A tryptophan, the only one in its chain, marks one edge of a largely helical site on an Lrp/AsnC family transcriptional regulator from Phenylobacterium aquaticum. The binder is a 68-residue minibinder with three helices. Nothing here is measured in a lab: the structures are predictions, and every effect is judged from the computed interface.

Target: MDETVEIRKIARLTAEYMISMVGLLTQSTGMDPTDILILNAVAAANVAHLLEDPEKVGVYWSKGMTIPFEARRPITSLAISESLGLPRETCRRRIKGLVAAGLLERMPGGLMAVQERADPVLMATTYAANAQLFRKLVRKLRKHGVEV

Starting binder: NDDDDDFFFFFMSQIFDLFLSLAFGSNNPELQEIIKKGKKDFQKATTAKEKAKVFLKFLSEMYKVLSK

Predicted starting complex, target first:
């Protein structure tokens, strides 16, 4: 298969997966799609530094432990705005709502995603939705001739 | 077109971030390691071909774990 055609198939089906994931979460939780994206971006940023320190991550993962809250690092609202390409004022307003909903927490240094403590049903729904839609993505890639 | 390539890579990067955010509630070290390695390799890749190759390897490894 031509590399350009393959890259475009991957991009299209990946975008379809992301749209489906956001849609499913919107339908099941009532959250606005922008709020879902901000929450995920904060959660990912809170642990991104651990990719640079494999000894610390290895300790948690070798013991089957989730990453403890104190090992996570807060992220500024400005960094989230820049990461998602959202206007700063839009991002700030949405974050205020997520803090009020108890899904984000403000602390020195920025924001921490706390949805796993505050809303375990949301986390379970997200895990199930992702597992289902991810398997569908791989099957669709294979159906369109992409070797996965 | 550089803008099309940037948009494409933005979506792929969002997939890594989605899976990383889900790892908080996971006690699956194999899953967390695949995500960490995949994101690191994706960020290091400089061409569209290399980024797509890294991404497909990540999808394959994730599929094996999630299909067990």
């Amino acid at each position: 298969m031509d590399e350009t055609v393959e890259i475009r198939k991957i991009a299209r089906l990946t975008a379809e997966y992301m749209i489906s994931m956001v849609g499913l979460l919107t339908q099941s939780t009532g959250m606005d799609p922008t709020d879902i994206l901000i929450l995920n971006a904060v959660a990912a940023a809170n642990v991104a530094h651990l990719l640079e320190d494999p000894e610390k991550v290895g300790v948690y993962w070798s013991k089957g432990m989730t990453i403890p809250f104190e090992a996570r690092r807060p992220i500024t609202s400005l960094a989230i705005s820049e990461s998602l390409g959202l206007p700063r004022e839009t991002c700030r307003r949405r974050i205020k709502g997520l803090v009020a909903a108890g899904l984000l927490e403000r602390m020195p240094g920025g924001l921490m995603a706390v949805q796993e403590r505050a809303d375990p049903v949301l986390m379970a729904t997200t895990y199930a939705a992702n597992a289902q839609l991810f398997r569908k993505l791989v099957r669709k890639l294979r159906k369109h001739g992409v070797e996965v | 077109n550089d803008d099309d390539d940037d948009f494409f890579f933005f979506f792929m990067s969002q997939i890594f971030d989605l899976f990383l955010s889900l790892a908080f509630g996971s006690n699956n070290p194999e899953l967390q390691e695949i995500i960490k390695k995949g994101k690191k390799d994706f960020q290091k890749a400089t061409t569209a071909k290399e980024k797509a190759k890294v991404f497909l390897k990540f999808l394959s490894e994730m599929y094996k774990v999630l299909s067990k």

At the outset, the binder's first helix lies across target residues including A11, M18, M21 and A44. Its second helix meets the tryptophan, W61, and its third covers the stretch around the target's F134. Swaps always refer to the binder. Each round is made on the baseline, the best design so far, and compared with it.

The first round pairs L22F with N27G, and the complex is predicted to hold more tightly than the baseline. In helix 1, L22 rests on target T126, Y127 and N130; the phenylalanine keeps T126 and N130 and trades Y127 for M21, while binder L31 picks up Y127. Loop position 27 only grazes the target either way. The broader ring may fill the space better, or glycine may ease the turn. Both swaps carry forward.

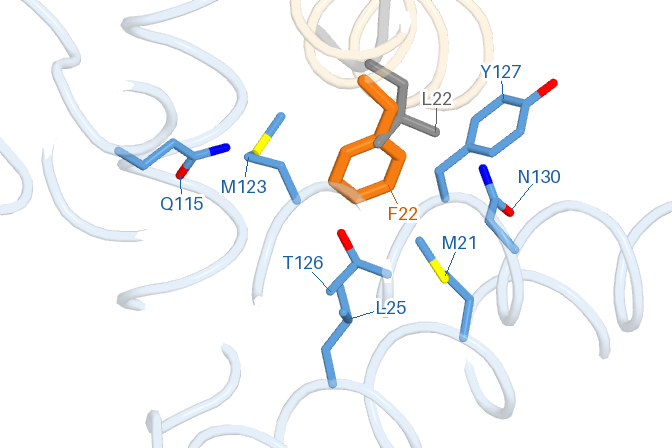
L22F near target M21, T126, Y127 and N130, with the old side chain gray, the new one orange and target residues blue. The close-ups each come from a single predicted structure, whose polar contacts are dashed; the text goes by what most predictions agree on, which may be fewer bonds.

The binder bearing L18I is expected to stick about as well as the baseline. This helix 1 leucine touches target M21, and isoleucine adds M18. The two side chains are alike in size and greasiness, which may explain the tie. The baseline stays.

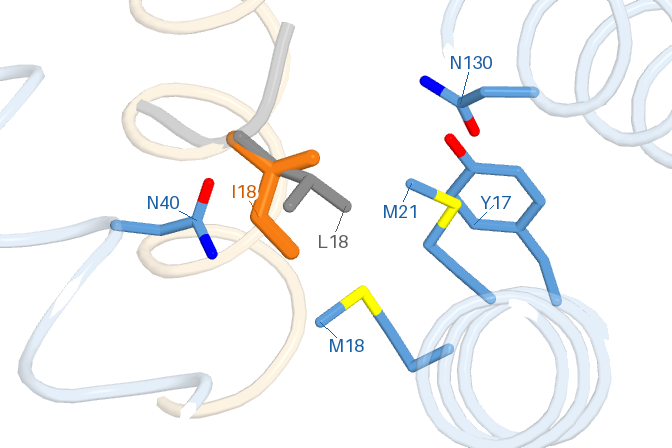
L18I among target Y17, M18, M21 and N40.

D5N with L59F is predicted to reduce affinity. Position 5 has no lasting contact before or after. In helix 3, F59 extends the leucine's contact with target F134 to L137 and L141, but binder L31 loses Y127 and binder F55 loses I10. The larger ring may win its contacts at its neighbours' expense, though D5N could also contribute. Neither is kept.

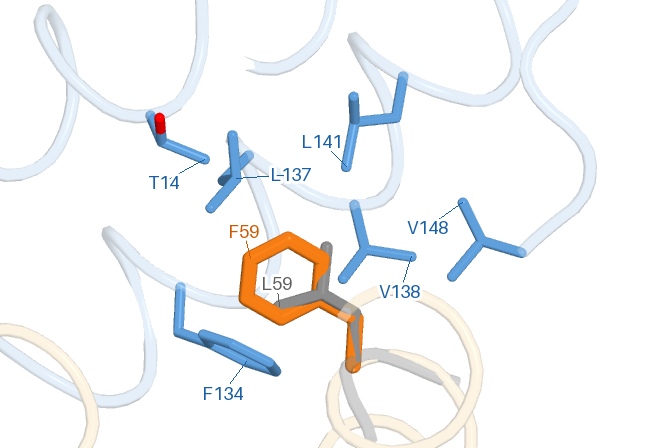
L59F beside target F134, L137 and L141.

With F8S, F22M and L56Q together, modelled affinity sinks far below the baseline, and no reliable bound arrangement emerges. Previously, F8 covers target I7 and A11, F22 covers M21, T126 and N130, and L56 in helix 3 meets I10 and V146. Losing two rings and making two nonpolar positions polar probably strips away too much packing. All three are dropped.

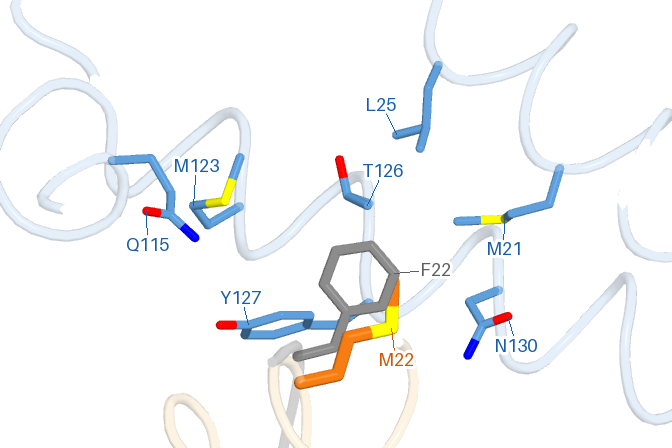
F22M near target M21, T126 and N130.

The K49G variant forms a complex predicted to be tighter than the baseline. The helix 3 lysine makes a salt bridge with target E3, whereas glycine only skims E3 and I7, and binder F8 also lets go of I7. These losses do not explain the gain, but they suggest the salt bridge is dispensable. G49 joins the baseline.

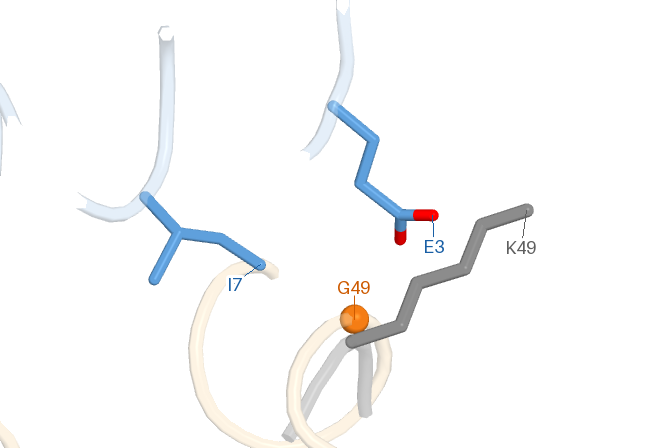
K49G beside target E3 and I7.

Carrying F9W, I15D and L59F, the binder is expected to stick far worse, and the model cannot place it with confidence. In the baseline, F9 hardly reaches target I7, I15 in helix 1 nestles against T14, Y17 and M18, and L59 touches F134 and L137. Burying an aspartate's charge at position 15 is a plausible cost, although that swap is not tested alone. The set is discarded.

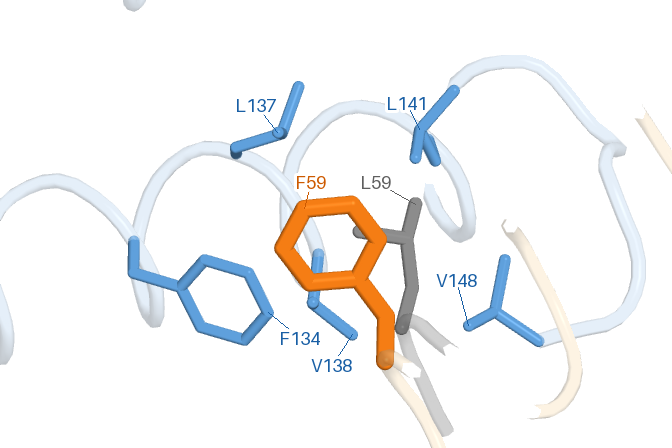
L59F laid onto the earlier pose, near target F134, L137 and V138.

F8L on its own is predicted to weaken binding. Either side chain sits on target A11, while further along helix 1, binder L18 loses its contact with N130. A broad ring may cover the small alanine better than leucine does, though the contacts say little. F8 stays.

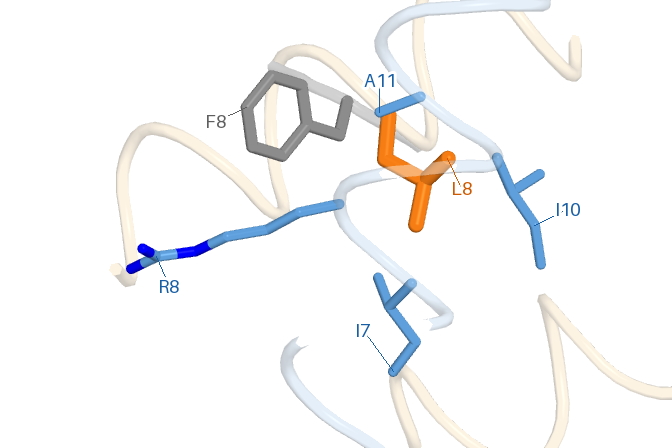
F8L near target I7, I10 and A11.

The computed affinity of the I15L, G27Q and Y63L variant falls far below the baseline, with no dependable pose. The swaps reshape the side chain against target T14, Y17 and M18, replace a flexible loop glycine, and remove the helix 3 tyrosine that spans R135, V138 and R142. Leucine may be too small for that last surface, but any of the three could be responsible. None is retained.

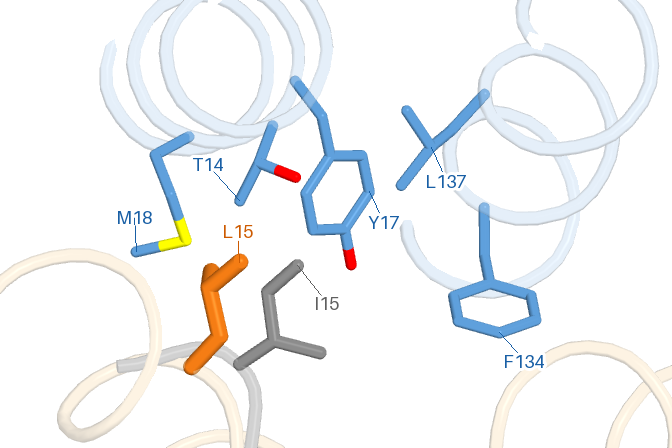
I15L laid onto the earlier pose, among target T14, Y17 and M18.

With P29K, the modelled complex is far weaker than the baseline. The proline, early in helix 2, lies against target W61. Lysine keeps that contact and adds a hydrogen bond to the W61 backbone; binder E33 also reaches W61, while binder L18 loses Y17. The contacts hardly account for so large a drop, so proline's rigidity may matter for starting the helix. P29 remains.

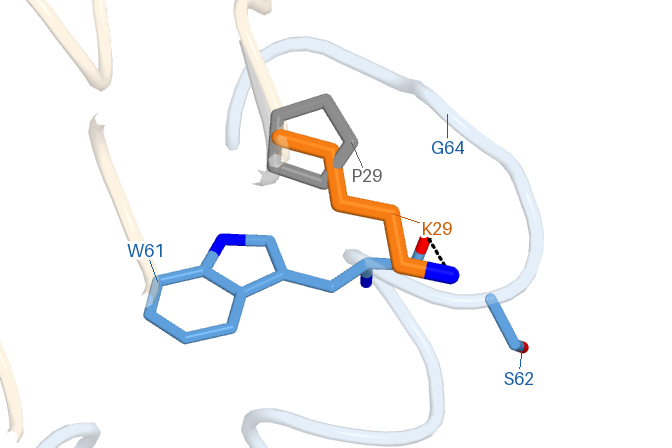
P29K beside target W61, S62 and G64.

A binder with F24Q and S60M is predicted to stick far worse and has no trustworthy docked position. F24, in helix 1, occupies a hydrophobic patch formed by target V47, L51, W61 and I67, and S60 in helix 3 sits against V148. Glutamine is probably a poor partner for that patch, and methionine may crowd the valine. Both are set aside.

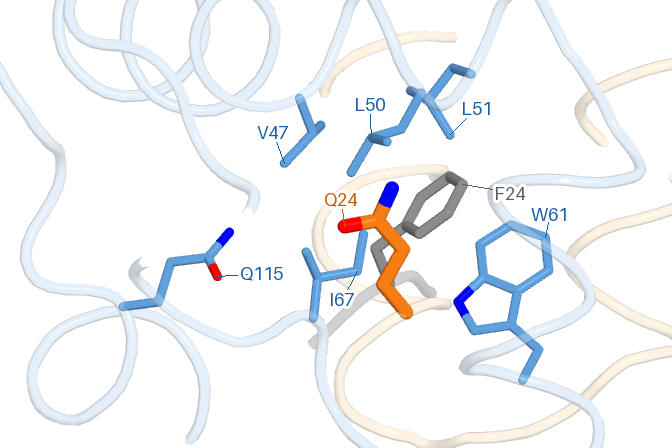
F24Q among target V47, L51, W61 and I67.

F55W is predicted to enhance affinity. The helix 3 phenylalanine leans on target I10 and T14; tryptophan leans on T14 and M18 and hydrogen-bonds to T14. An indole offers both a flat face and an NH donor, which plausibly suits a threonine in nonpolar surroundings. The whole binder also shifts, with its F8 gaining target T14 and A15 and its I15 losing Y17, so the benefit may not be purely local. W55 enters the baseline.

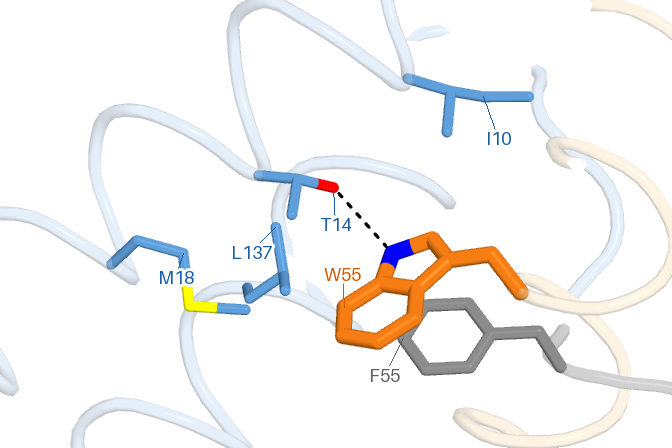
F55W near target I10, T14 and M18.

P29K is tried on this new baseline, and its modelled affinity comes out lower. Here the proline touches target T66 and I67, whereas lysine goes to W61 and the binder moves again. Lysine falls short in both settings, which fits a role for proline in shaping the binder itself. The swap is not adopted.

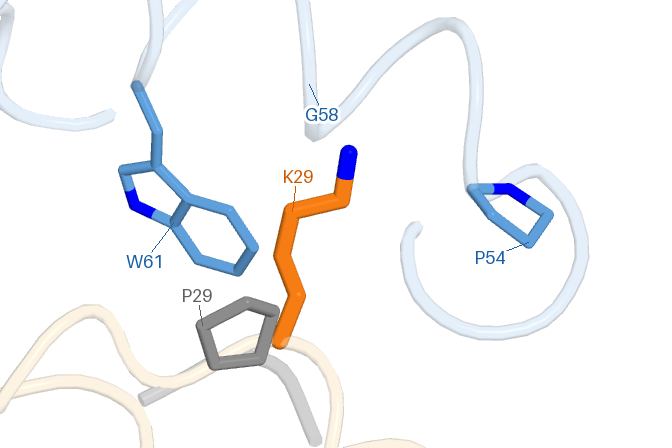
P29K near target P54, G58 and W61, with the old binder laid onto the new pose.

The M62R complex is predicted to be far weaker than the baseline, and its geometry is uncertain. The methionine in helix 3 lies on target F134. Arginine would bring a positive charge to that nonpolar contact, close to the target's own R135, which likely explains the loss. M62 is retained.

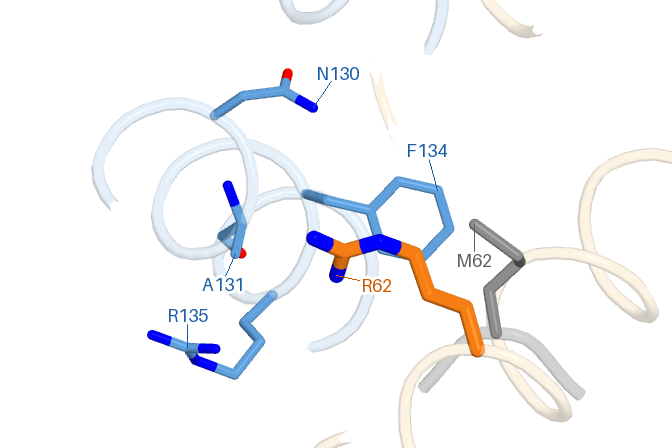
M62R laid onto the earlier pose, beside target F134 and R135.

The binder bearing F19Q, S26I and Q32L is expected to stick far better than the baseline. In helix 1, F19 lies on target M21, V22 and L25; after the binder resettles, Q19 hydrogen-bonds to Y17 and N130 and touches F134. S26 merely brushes the target, but I26 rests on Y127. In helix 2, Q32 has no stable contact, while L32 meets W61. The trio seems to match an amide to polar partners and aliphatic chains to aromatic rings, though no single swap can take the credit. All three carry forward.

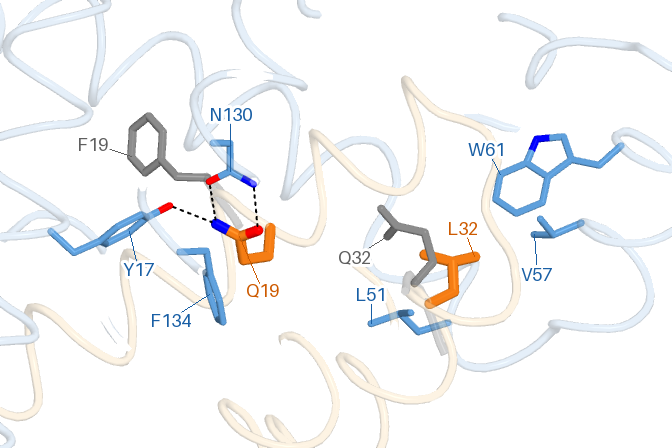
F19Q and Q32L with target Y17, W61, N130 and F134, the old binder laid onto the new pose.

K36M is predicted to reduce affinity. The helix 2 lysine lies along target L51 and hydrogen-bonds to its backbone. Methionine touches L50, L51 and V57 but lacks that bond, and binder L20 and F24 lose L51 and L50 respectively. The added nonpolar contact apparently does not repay those losses, and K36 stays.

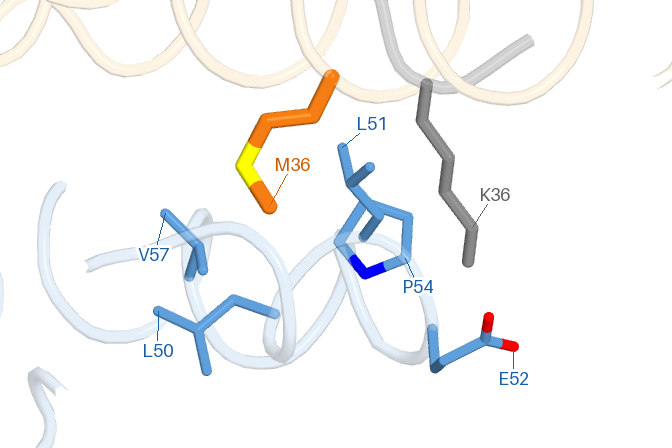
K36M near target L50, L51 and V57.

The L18H variant's computed affinity drops below the baseline. Leucine now sits against target N40; histidine instead touches M21 and hydrogen-bonds to N130, while binder F22 loses M21 and T126. The polar ring may be displacing a useful neighbour, something the earlier isoleucine shows no sign of doing. L18 is kept.

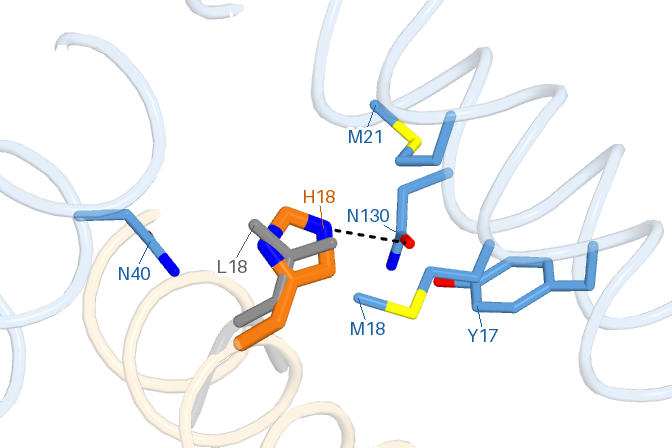
L18H among target M21, N40 and N130.

The best design overall carries F19Q, L22F, S26I, N27G, Q32L, K49G and F55W. It is predicted to bind far better than the starting binder, with a confidently modelled interface.

Final binder: NDDDDDFFFFFMSQIFDLQLSFAFGIGNPELLEIIKKGKKDFQKATTAGEKAKVWLKFLSEMYKVLSK

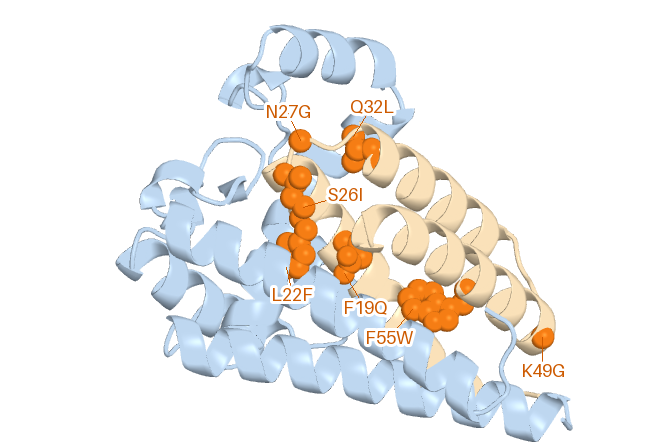
The whole final complex, with the target pale blue, the binder pale orange and side chains that differ from the start as orange spheres.

For this target, the predictions favor broad nonpolar coverage with a few well-placed hydrogen bonds. In binder helix 1, that means aromatics at 8, 22 and 24, facing target A11, the M21 and Y127 area, and the V47 and W61 patch respectively. Aliphatic chains suit 15, 18 and 26, and glutamine at 19 bridges target Y17 and N130. In helix 2, P29 and L32 meet target W61, and K36 reaches the L51 backbone. In helix 3, W55 bonds to target T14, L59 and M62 cover F134, and Y63 spans R135 to R142. The evidence is most direct at 8, 18, 29, 36, 55 and 62, where swaps are tested singly; the other preferences rest on grouped swaps and contacts.

The predictions argue against charge at 62, lysine at 29, histidine at 18, methionine at 36 and leucine at 8, and more tentatively against polar residues at 15, 24 and 56 or extra bulk at 59. The salt bridge to target E3 appears unnecessary, and a new contact is not favored when it comes at the cost of neighbouring packing.